The target is an SIS domain-containing protein from Burkholderiales, possibly a single domain of it, with this sequence: MNPSAHRRRIMKALDQLQRDFGAFFPTGHMVVAFHQAEDAHRVVHELEAMMHRPPDVLEVAPEDMAAFAERNLHEAGFIANLGTSLSTVQAFLDAARAGATFLILPTPNQQMAEHVSQAIHHVPFMLAERYHRMVIETVH

The starting design is a 72-residue minibinder: SKDDEFILRLFLDNGRHIRRLIRLYKRKVRRSGGADRRTHRKQLADIRAYYRSLRKLITGSRRKIRRERAAQ

A model of the two together, with the target as the first chain:
């Protein structure tokens, strides 16, 4: 696959995730940033082992997340400023500019959120944000 | 559940923040005129609509917690 087609597919996948008031707001997902792509891949492998199937994950390279976050911040309307959604997207942009690899993982229930939380705590991660309706939970 | 109570707390914290913004934008409307006042009125209307959606979630969350406690 050529780089332009791959990037277009990733940007389309990001655009299909939910937005609230113009801001990126993937309700029912956790977004996690890693210093090293290897650590992100370890998390995916651990989740696959826990679930006995491949996790439904979107892996986003630093340059793709930076481009997406820049666009989202530019296009966001006034209402996106009402919660923490834009400051969270700004944090994604900052991490992406520092070279972070991102995972976007479904957390539709507490059990899945606990599995994801367990896996990410086995490696260093930069940030982890779980999206609920209208609110964002920072995972420490 | 403990998780439902935690999420309700997040909603309530957000609600307090939004109420502060409503007060702020009421002042902005009062202190502005012309095109700026029209902009601030639209912003205030948007904040109020956001707050109404949040209140629905708070009400639903409280009902869910009450049902869970009654079932225990």
């Amino acid at each position: 696959m050529n780089p332009s087609a791959h990037r277009r597919r990733i940007m389309k996948a990001l655009d299909q995730l939910q937005r609230d008031f113009g801001a990126f707001f993937p309700t029912g997902h956790m977004v996690v940033a890693f210093h090293q792509a290897e650590d992100a891949h370890r998390v995916v492998h651990e989740l696959e082992a826990m679930m006995h199937r491949p996790p439904d994950v979107l892996e986003v390279a630093p340059e793709d997340m930076a481009a997406f976050a820049e666009r989202n911040l530019h296009e966001a309307g006034f209402i996106a400023n009402l919660g923490t959604s834009l400051s969270t997207v700004q944090a994604f942009l900052d991490a992406a500019r520092a070279g972070a690899t991102f995972l976007i993982l479904p957390t539709p229930n507490q059990q899945m959120a606990e599995h994801v939380s367990q896996a990410i705590h086995h490696v260093p991660f930069m940030l982890a944000e779980r999206y609920h309706r209208m609110v964002i939970e920072t995972v420490h | 559940s403990k998780d439902d109570e935690f999420i309700l707390r997040l909603f309530l914290d957000n609600g307090r923040h939004i109420r502060r913004l409503i007060r702020l934008y009421k002042r902005k409307v009062r202190r502005s005129g012309g095109a700026d006042r029209r902009t601030h009125r639209k912003q205030l209307a948007d904040i109020r609509a956001y707050y109404r959606s949040l209140r629905k979630l708070i009400t639903g969350s409280r009902r869910k917690i009450r049902r869970e406690r009654a079932a225990q």

Two binder helices meet the target. In the first, Phe6, Ile7, Leu10, Phe11 and Asn14 lie along the target's stretch from His132 to Glu137, while His17, Ile18, Leu21 and Tyr25 reach its Leu82 and Phe78. The second helix also covers that hydrophobic pair, then gathers Tyr50, Ser53, Leu54 and Leu57 around the target's Met134.

Every structure and every verdict on binding here is computed, not measured. Each step swaps binder residues in the baseline, the best design so far.

Problem: What follows from changing Tyr25 to Glu in the first helix?

Solution: The swap is predicted to be tolerated, without gain, and the baseline stays. Tyrosine rests against the target's Phe78, whereas glutamate only grazes it, suggesting that this contact contributes little.

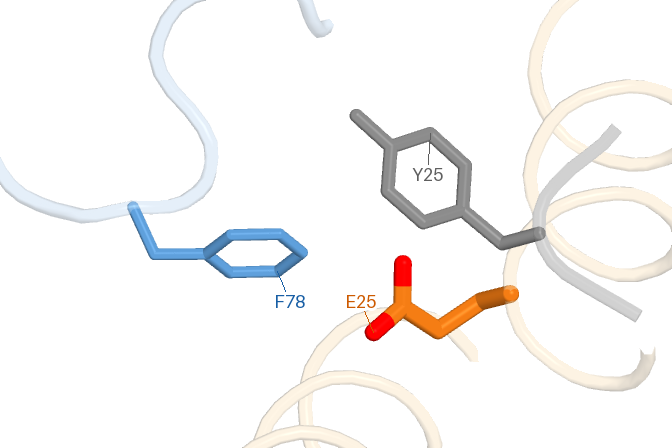
Tyr25 to Glu beside target Phe78, with the old side chain gray, the new one orange and target residues blue. Here and below, any dashes link polar atoms that lie close in one sampled model; the text goes by what most predictions agree on, which may be fewer bonds.

Problem: How does the design fare with Asp3 to Glu in the first helix and Ser53 to Glu in the second?

Solution: The modelled interface improves, and both swaps are kept. Asp3 sits near a like charge, the target's Glu114; the longer Glu3 forms a salt bridge with target Arg130 while still touching target Gln110. Position 53 stays against target Met134. Better charge pairing is a plausible cause, though neither swap is tested alone.

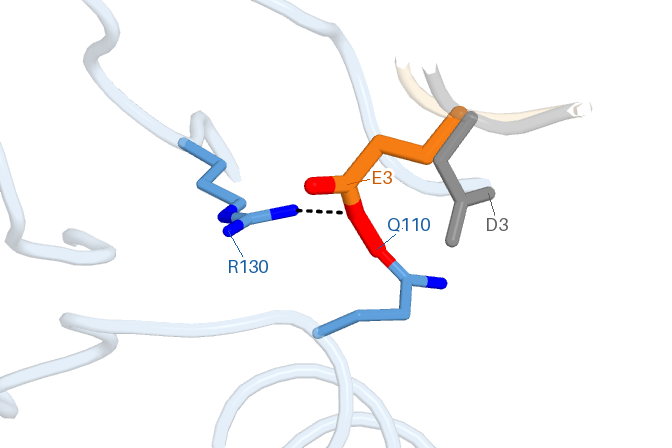
Asp3 to Glu with target Gln110 and Arg130.

Problem: The second helix takes Asp46 to Gln and Tyr50 to Phe. What happens?

Solution: Computed binding goes down, so both are dropped. Gln46 keeps the target's Phe78 but loses its Ile79. Phe50, like tyrosine, touches target Phe21, Leu82 and Met134. Either the lost contact or the missing hydroxyl could matter.

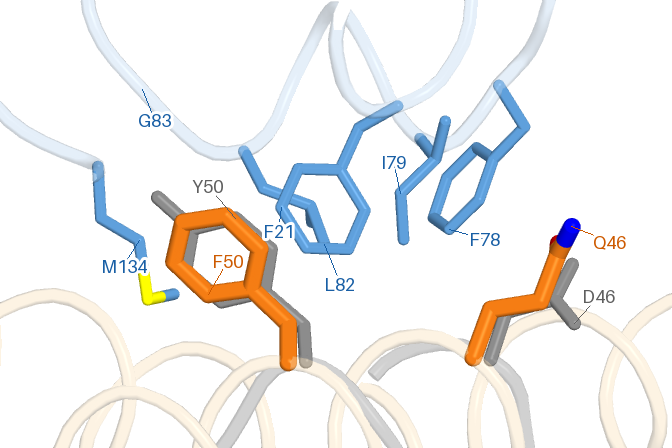
Tyr50 to Phe and Asp46 to Gln among target Phe21, Phe78, Ile79, Leu82 and Met134.

Problem: What is the effect of Phe6 to Trp with Leu57 to His, one in each helix?

Solution: This design is predicted to bind far worse and is set aside. Trp6 hardly reaches the target's Glu137, on which phenylalanine rests. His57 still meets target Arg133 and Met134, but its polar ring may suit them less than leucine does.

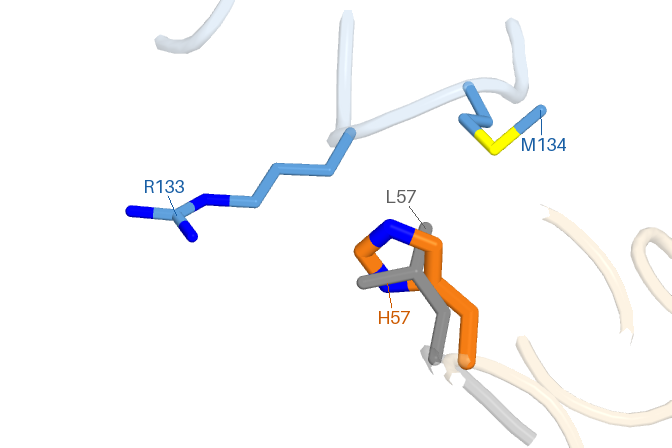
Leu57 to His beside target Arg133 and Met134.

Problem: What about Ile47 to Met and Glu53 to Trp, both in the second helix?

Solution: The modelled interface deteriorates sharply, and the baseline stands. Beforehand, Ile47 touches the target's Phe78 and Leu82, and Glu53 its Met134. Afterwards the binder cannot be placed reliably, so no new contacts explain the loss.

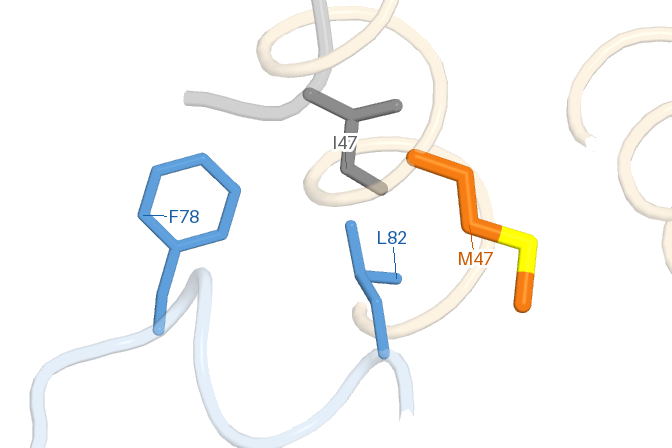
Ile47 to Met near target Phe78 and Leu82.

Problem: How do Tyr50 to Arg and Glu53 to Gln, a helical turn apart, affect the complex?

Solution: They are predicted to destabilize it and are not kept. Arg50 gains a salt bridge with the target's Asp20 but gives up its Leu82, while Gln53 remains on target Met134. The charge pair may be poor compensation for an aromatic ring among hydrophobic neighbours.

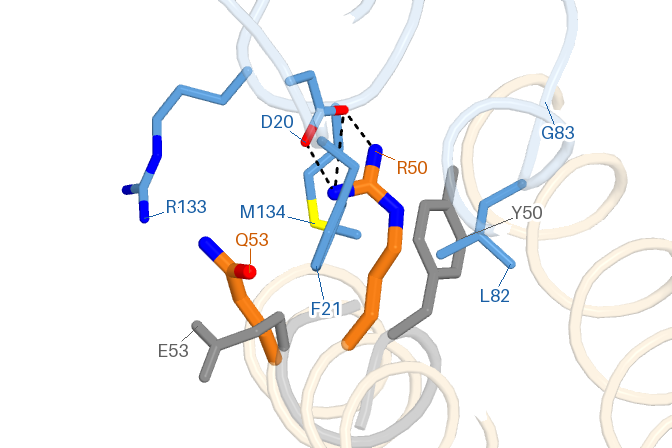
Tyr50 to Arg and Glu53 to Gln with target Asp20, Phe21, Leu82 and Met134.

Problem: What does Phe6 to Lys do on its own in the first helix?

Solution: Computed binding goes up, and Lys6 joins the baseline. Lysine lies against the target's Glu137 as phenylalanine does and adds a salt bridge, despite the like charge of target Arg130 nearby. Binder Leu10 and Asn14 also gain contacts. A polar side chain seems to suit this charged spot better than a hydrophobic ring.

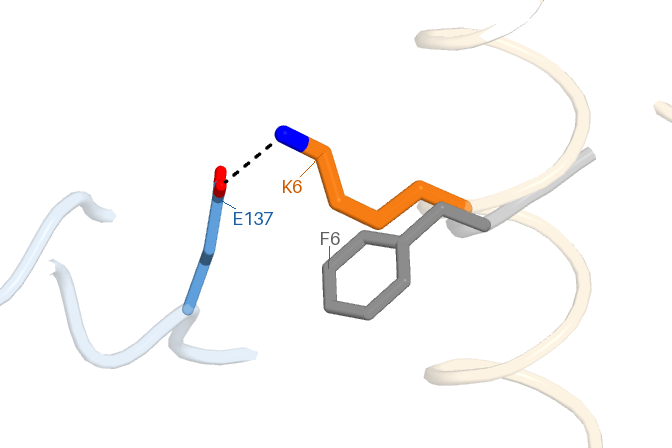
Phe6 to Lys beside target Glu137.

Problem: This step pairs Leu10 to Arg in the first helix with Leu54 to Lys in the second. What results?

Solution: The pair is predicted to be severely damaging and is discarded. Leu10 normally covers the target's Val135 and Glu137, and Leu54 its Met134; the variant has no dependable modelled placement. Putting charges against hydrophobic surface is a likely cost, though the blame cannot be divided.

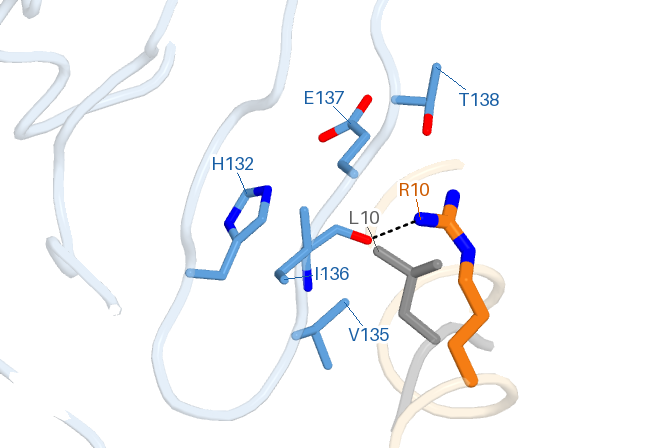
Leu10 to Arg near target His132, Val135 and Glu137.

Problem: How does the baseline respond to Lys6 to Met and Leu57 to Phe?

Solution: The modelled interface deteriorates, so neither stays. Met6 touches the target's Glu137 without a salt bridge, and the bulkier Phe57 keeps target Arg133 and Met134. Binder Asn14 and His17 lose their hydrogen bonds to the target's backbone, which may reflect a shift in the first helix.

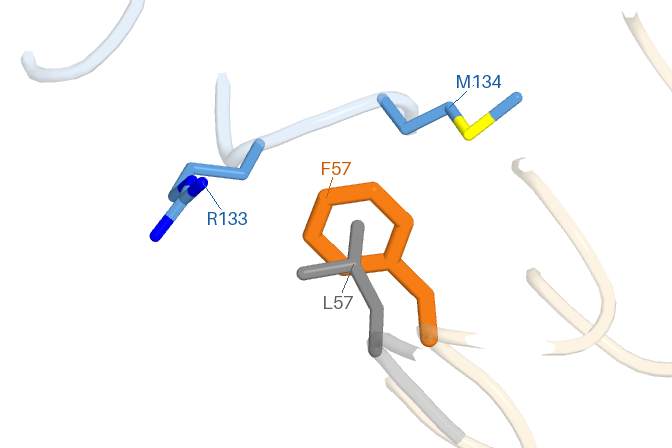
Leu57 to Phe against target Arg133 and Met134.

Problem: What comes of adding positive charge through Glu3 to Arg and Leu57 to Lys?

Solution: Computed binding goes down steeply, and the baseline is unchanged. Arg3 hydrogen-bonds to the target's Gln110 and pairs with its Glu137, but now faces target Arg130 as a like charge. Lys57 loses target Met134 and sits by the positive target Arg133. Repulsion at either site may outweigh the gains.

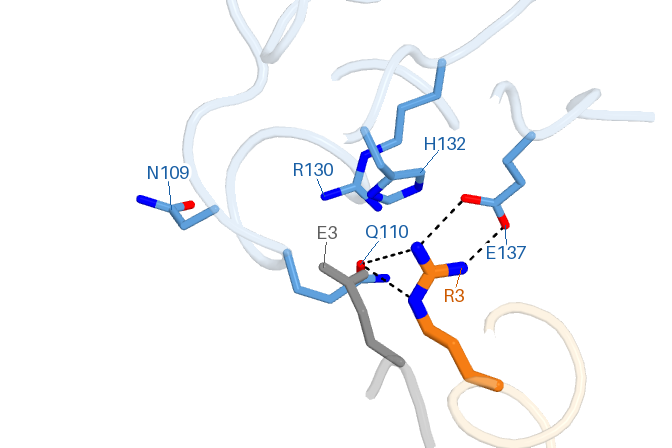
Glu3 to Arg among target Gln110, Arg130 and Glu137.

Problem: What happens with Tyr50 to Ile alone?

Solution: The design is predicted to bind worse, so tyrosine stays. In this baseline the ring touches the target's Phe21, Ile79 and Met134; isoleucine keeps the first two and misses Met134. Hydrophobicity without the ring's reach appears insufficient.

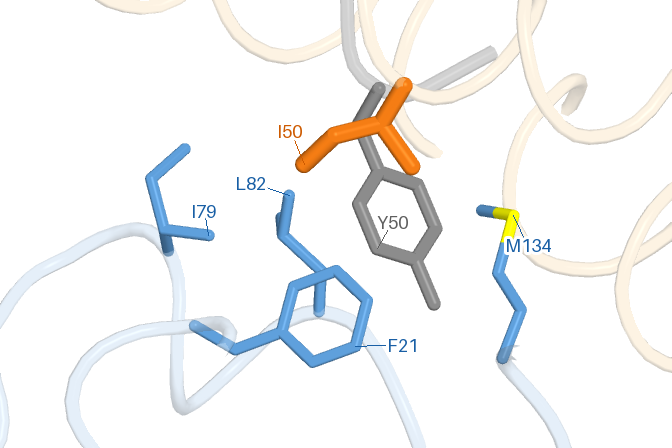
Tyr50 to Ile with target Phe21, Ile79, Leu82 and Met134.

Problem: How do Lys6 to Arg and Glu53 to Phe fare together?

Solution: They are predicted to destabilize the complex greatly and are dropped. Arg6 retains the salt bridge to the target's Glu137 but not the packing, and binder Asn14 loses its contacts. Phe53 touches target Phe21 as well as Met134, so extra contact is no guarantee of a gain.

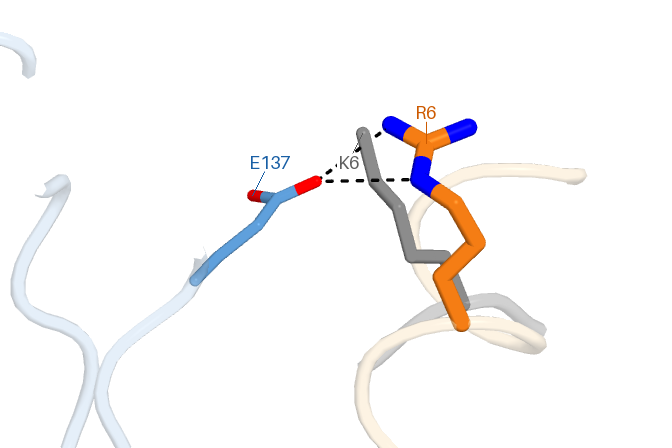
Lys6 to Arg beside target Glu137.

Problem: What does the single swap Leu57 to Asp do in the second helix?

Solution: It is predicted to be highly damaging, and leucine remains. Aspartate forms a salt bridge with the target's Arg133 but loses its Met134. Nonpolar cover of that methionine appears to be worth more than the charge pair.

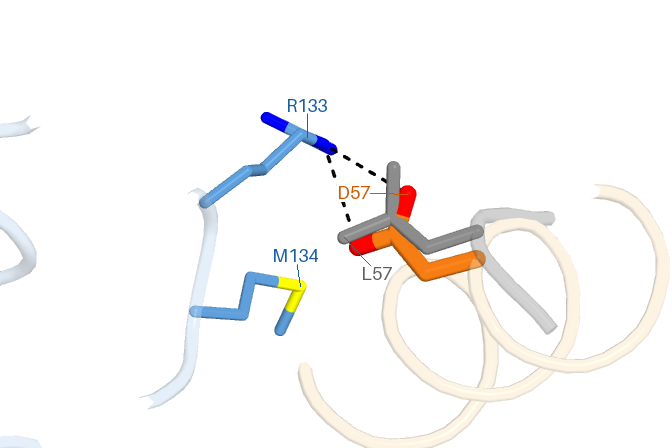
Leu57 to Asp with target Arg133 and Met134.

Problem: The first helix takes Phe11 to Arg and Asn14 to His. What is the outcome?

Solution: The pair is predicted to be advantageous and enters the baseline. Arg11 preserves the contact with the target's Val135 and adds a hydrogen bond to the backbone of its Arg133. His14 also touches target Val135 but lacks asparagine's bond to the backbone of target Met134. Arginine's long stem and polar tip may serve well here, though the swaps are not separated.

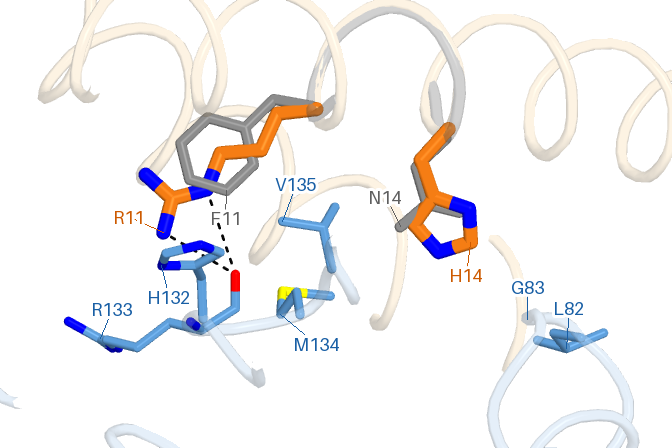
Asn14 to His and Phe11 to Arg near target Arg133, Met134 and Val135.

Problem: What follows from Gln43 to Lys in the second helix?

Solution: Computed binding holds about level, and Gln43 stays. Both side chains lean on the target's Phe78, probably through their carbon stems, making the tip less important.

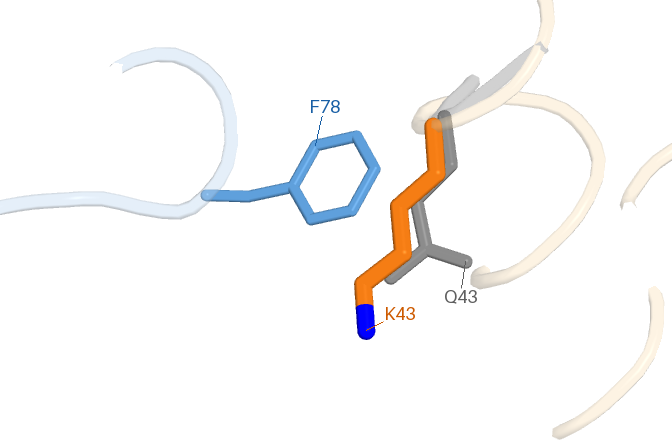
Gln43 to Lys beside target Phe78.

Problem: How does Lys6 to His compare with the baseline?

Solution: It is predicted to be tolerated, though lysine is retained. Histidine touches the target's Glu137 without the salt bridge. The earlier gain at this position may therefore owe more to polarity than to the bridge itself.

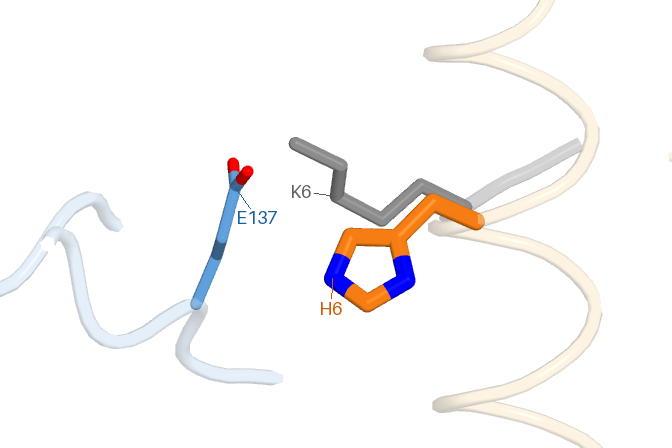
Lys6 to His beside target Glu137.

Problem: What do Arg48 to Glu and Arg62 to Ile do in the second helix?

Solution: The modelled interface is essentially unchanged, and neither is adopted. Neither position makes lasting contact with the target before or after, which probably explains the indifference.

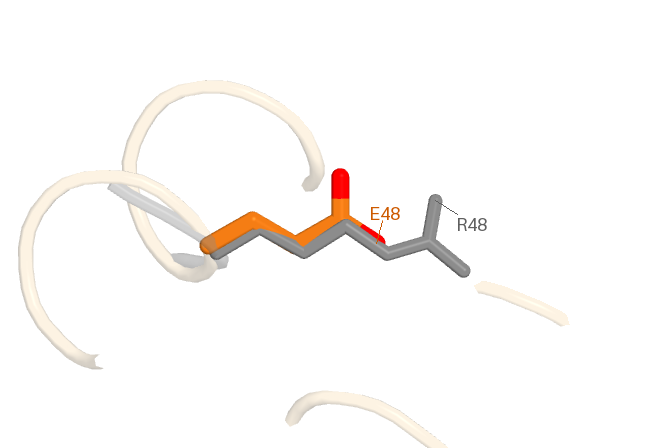
Arg48 to Glu, with no target residue close enough to draw.

Problem: What results from Ile18 to Met in the first helix and Leu54 to Phe in the second?

Solution: The design is predicted to bind worse and is set aside. Met18 loses isoleucine's hold on the target's Leu82. Phe54 reaches target Val135 as well as Met134, while binder Glu53 slips off that methionine. Lost packing or crowding could be responsible.

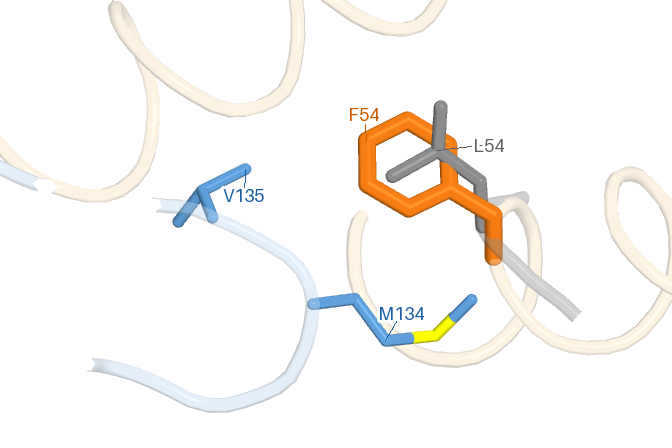
Leu54 to Phe against target Met134 and Val135.

Problem: How about Leu21 to Tyr in the first helix with Leu54 to Met in the second?

Solution: Computed binding is about the same, and the baseline stands. Tyr21 keeps the target's Leu82 and Met54 its Met134, although binder Tyr50 loses touch with target Leu82. Both replacements seem to supply packing much like leucine's.

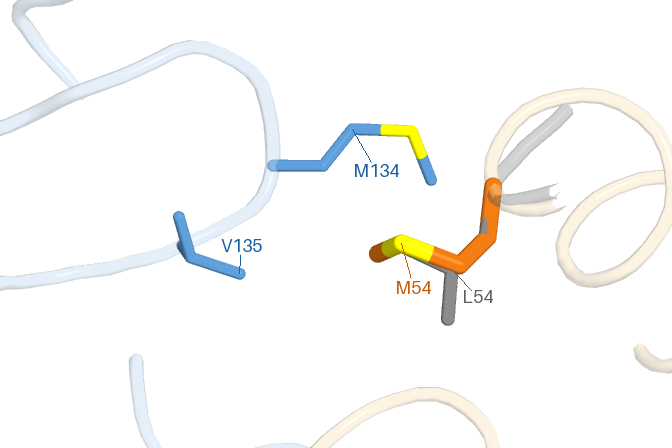
Leu54 to Met near target Met134 and Val135.

The best design overall carries Asp3 to Glu, Phe6 to Lys, Phe11 to Arg, Asn14 to His and Ser53 to Glu. It is predicted to bind far better than the start, with a confidently modelled interface: SKEDEKILRLRLDHGRHIRRLIRLYKRKVRRSGGADRRTHRKQLADIRAYYRELRKLITGSRRKIRRERAAQ

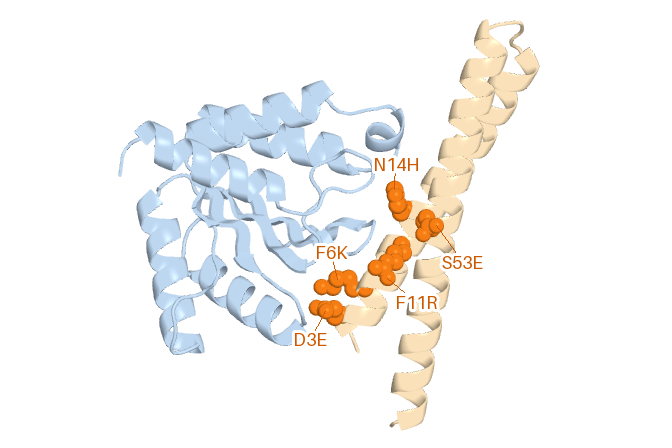
The whole final complex, target pale blue and binder pale orange, with side chains that differ from the start as orange spheres.

The predictions favor a binder with a hydrophobic centre and a polar edge. At the centre, they prefer tyrosine at 50 and leucine at 57 around the target's Met134, each supported by a single swap. Paired swaps suggest keeping leucine or methionine at 54, Leu10 on target Val135, and Ile18 and Ile47 on the patch formed by target Leu82 and Phe78.

At the edge, they favor lysine or histidine at 6 beside target Glu137. Glu3, facing target Arg130, is favored together with Glu53, and Arg11, reaching the target's backbone, together with His14. Binder positions 21, 25, 43, 48 and 62 accept the replacements tried. The predictions argue against trading central packing for a salt bridge and, less certainly, against charges at 10 and 54, a positive charge at 3, and aromatic rings at 53, 54 or 57.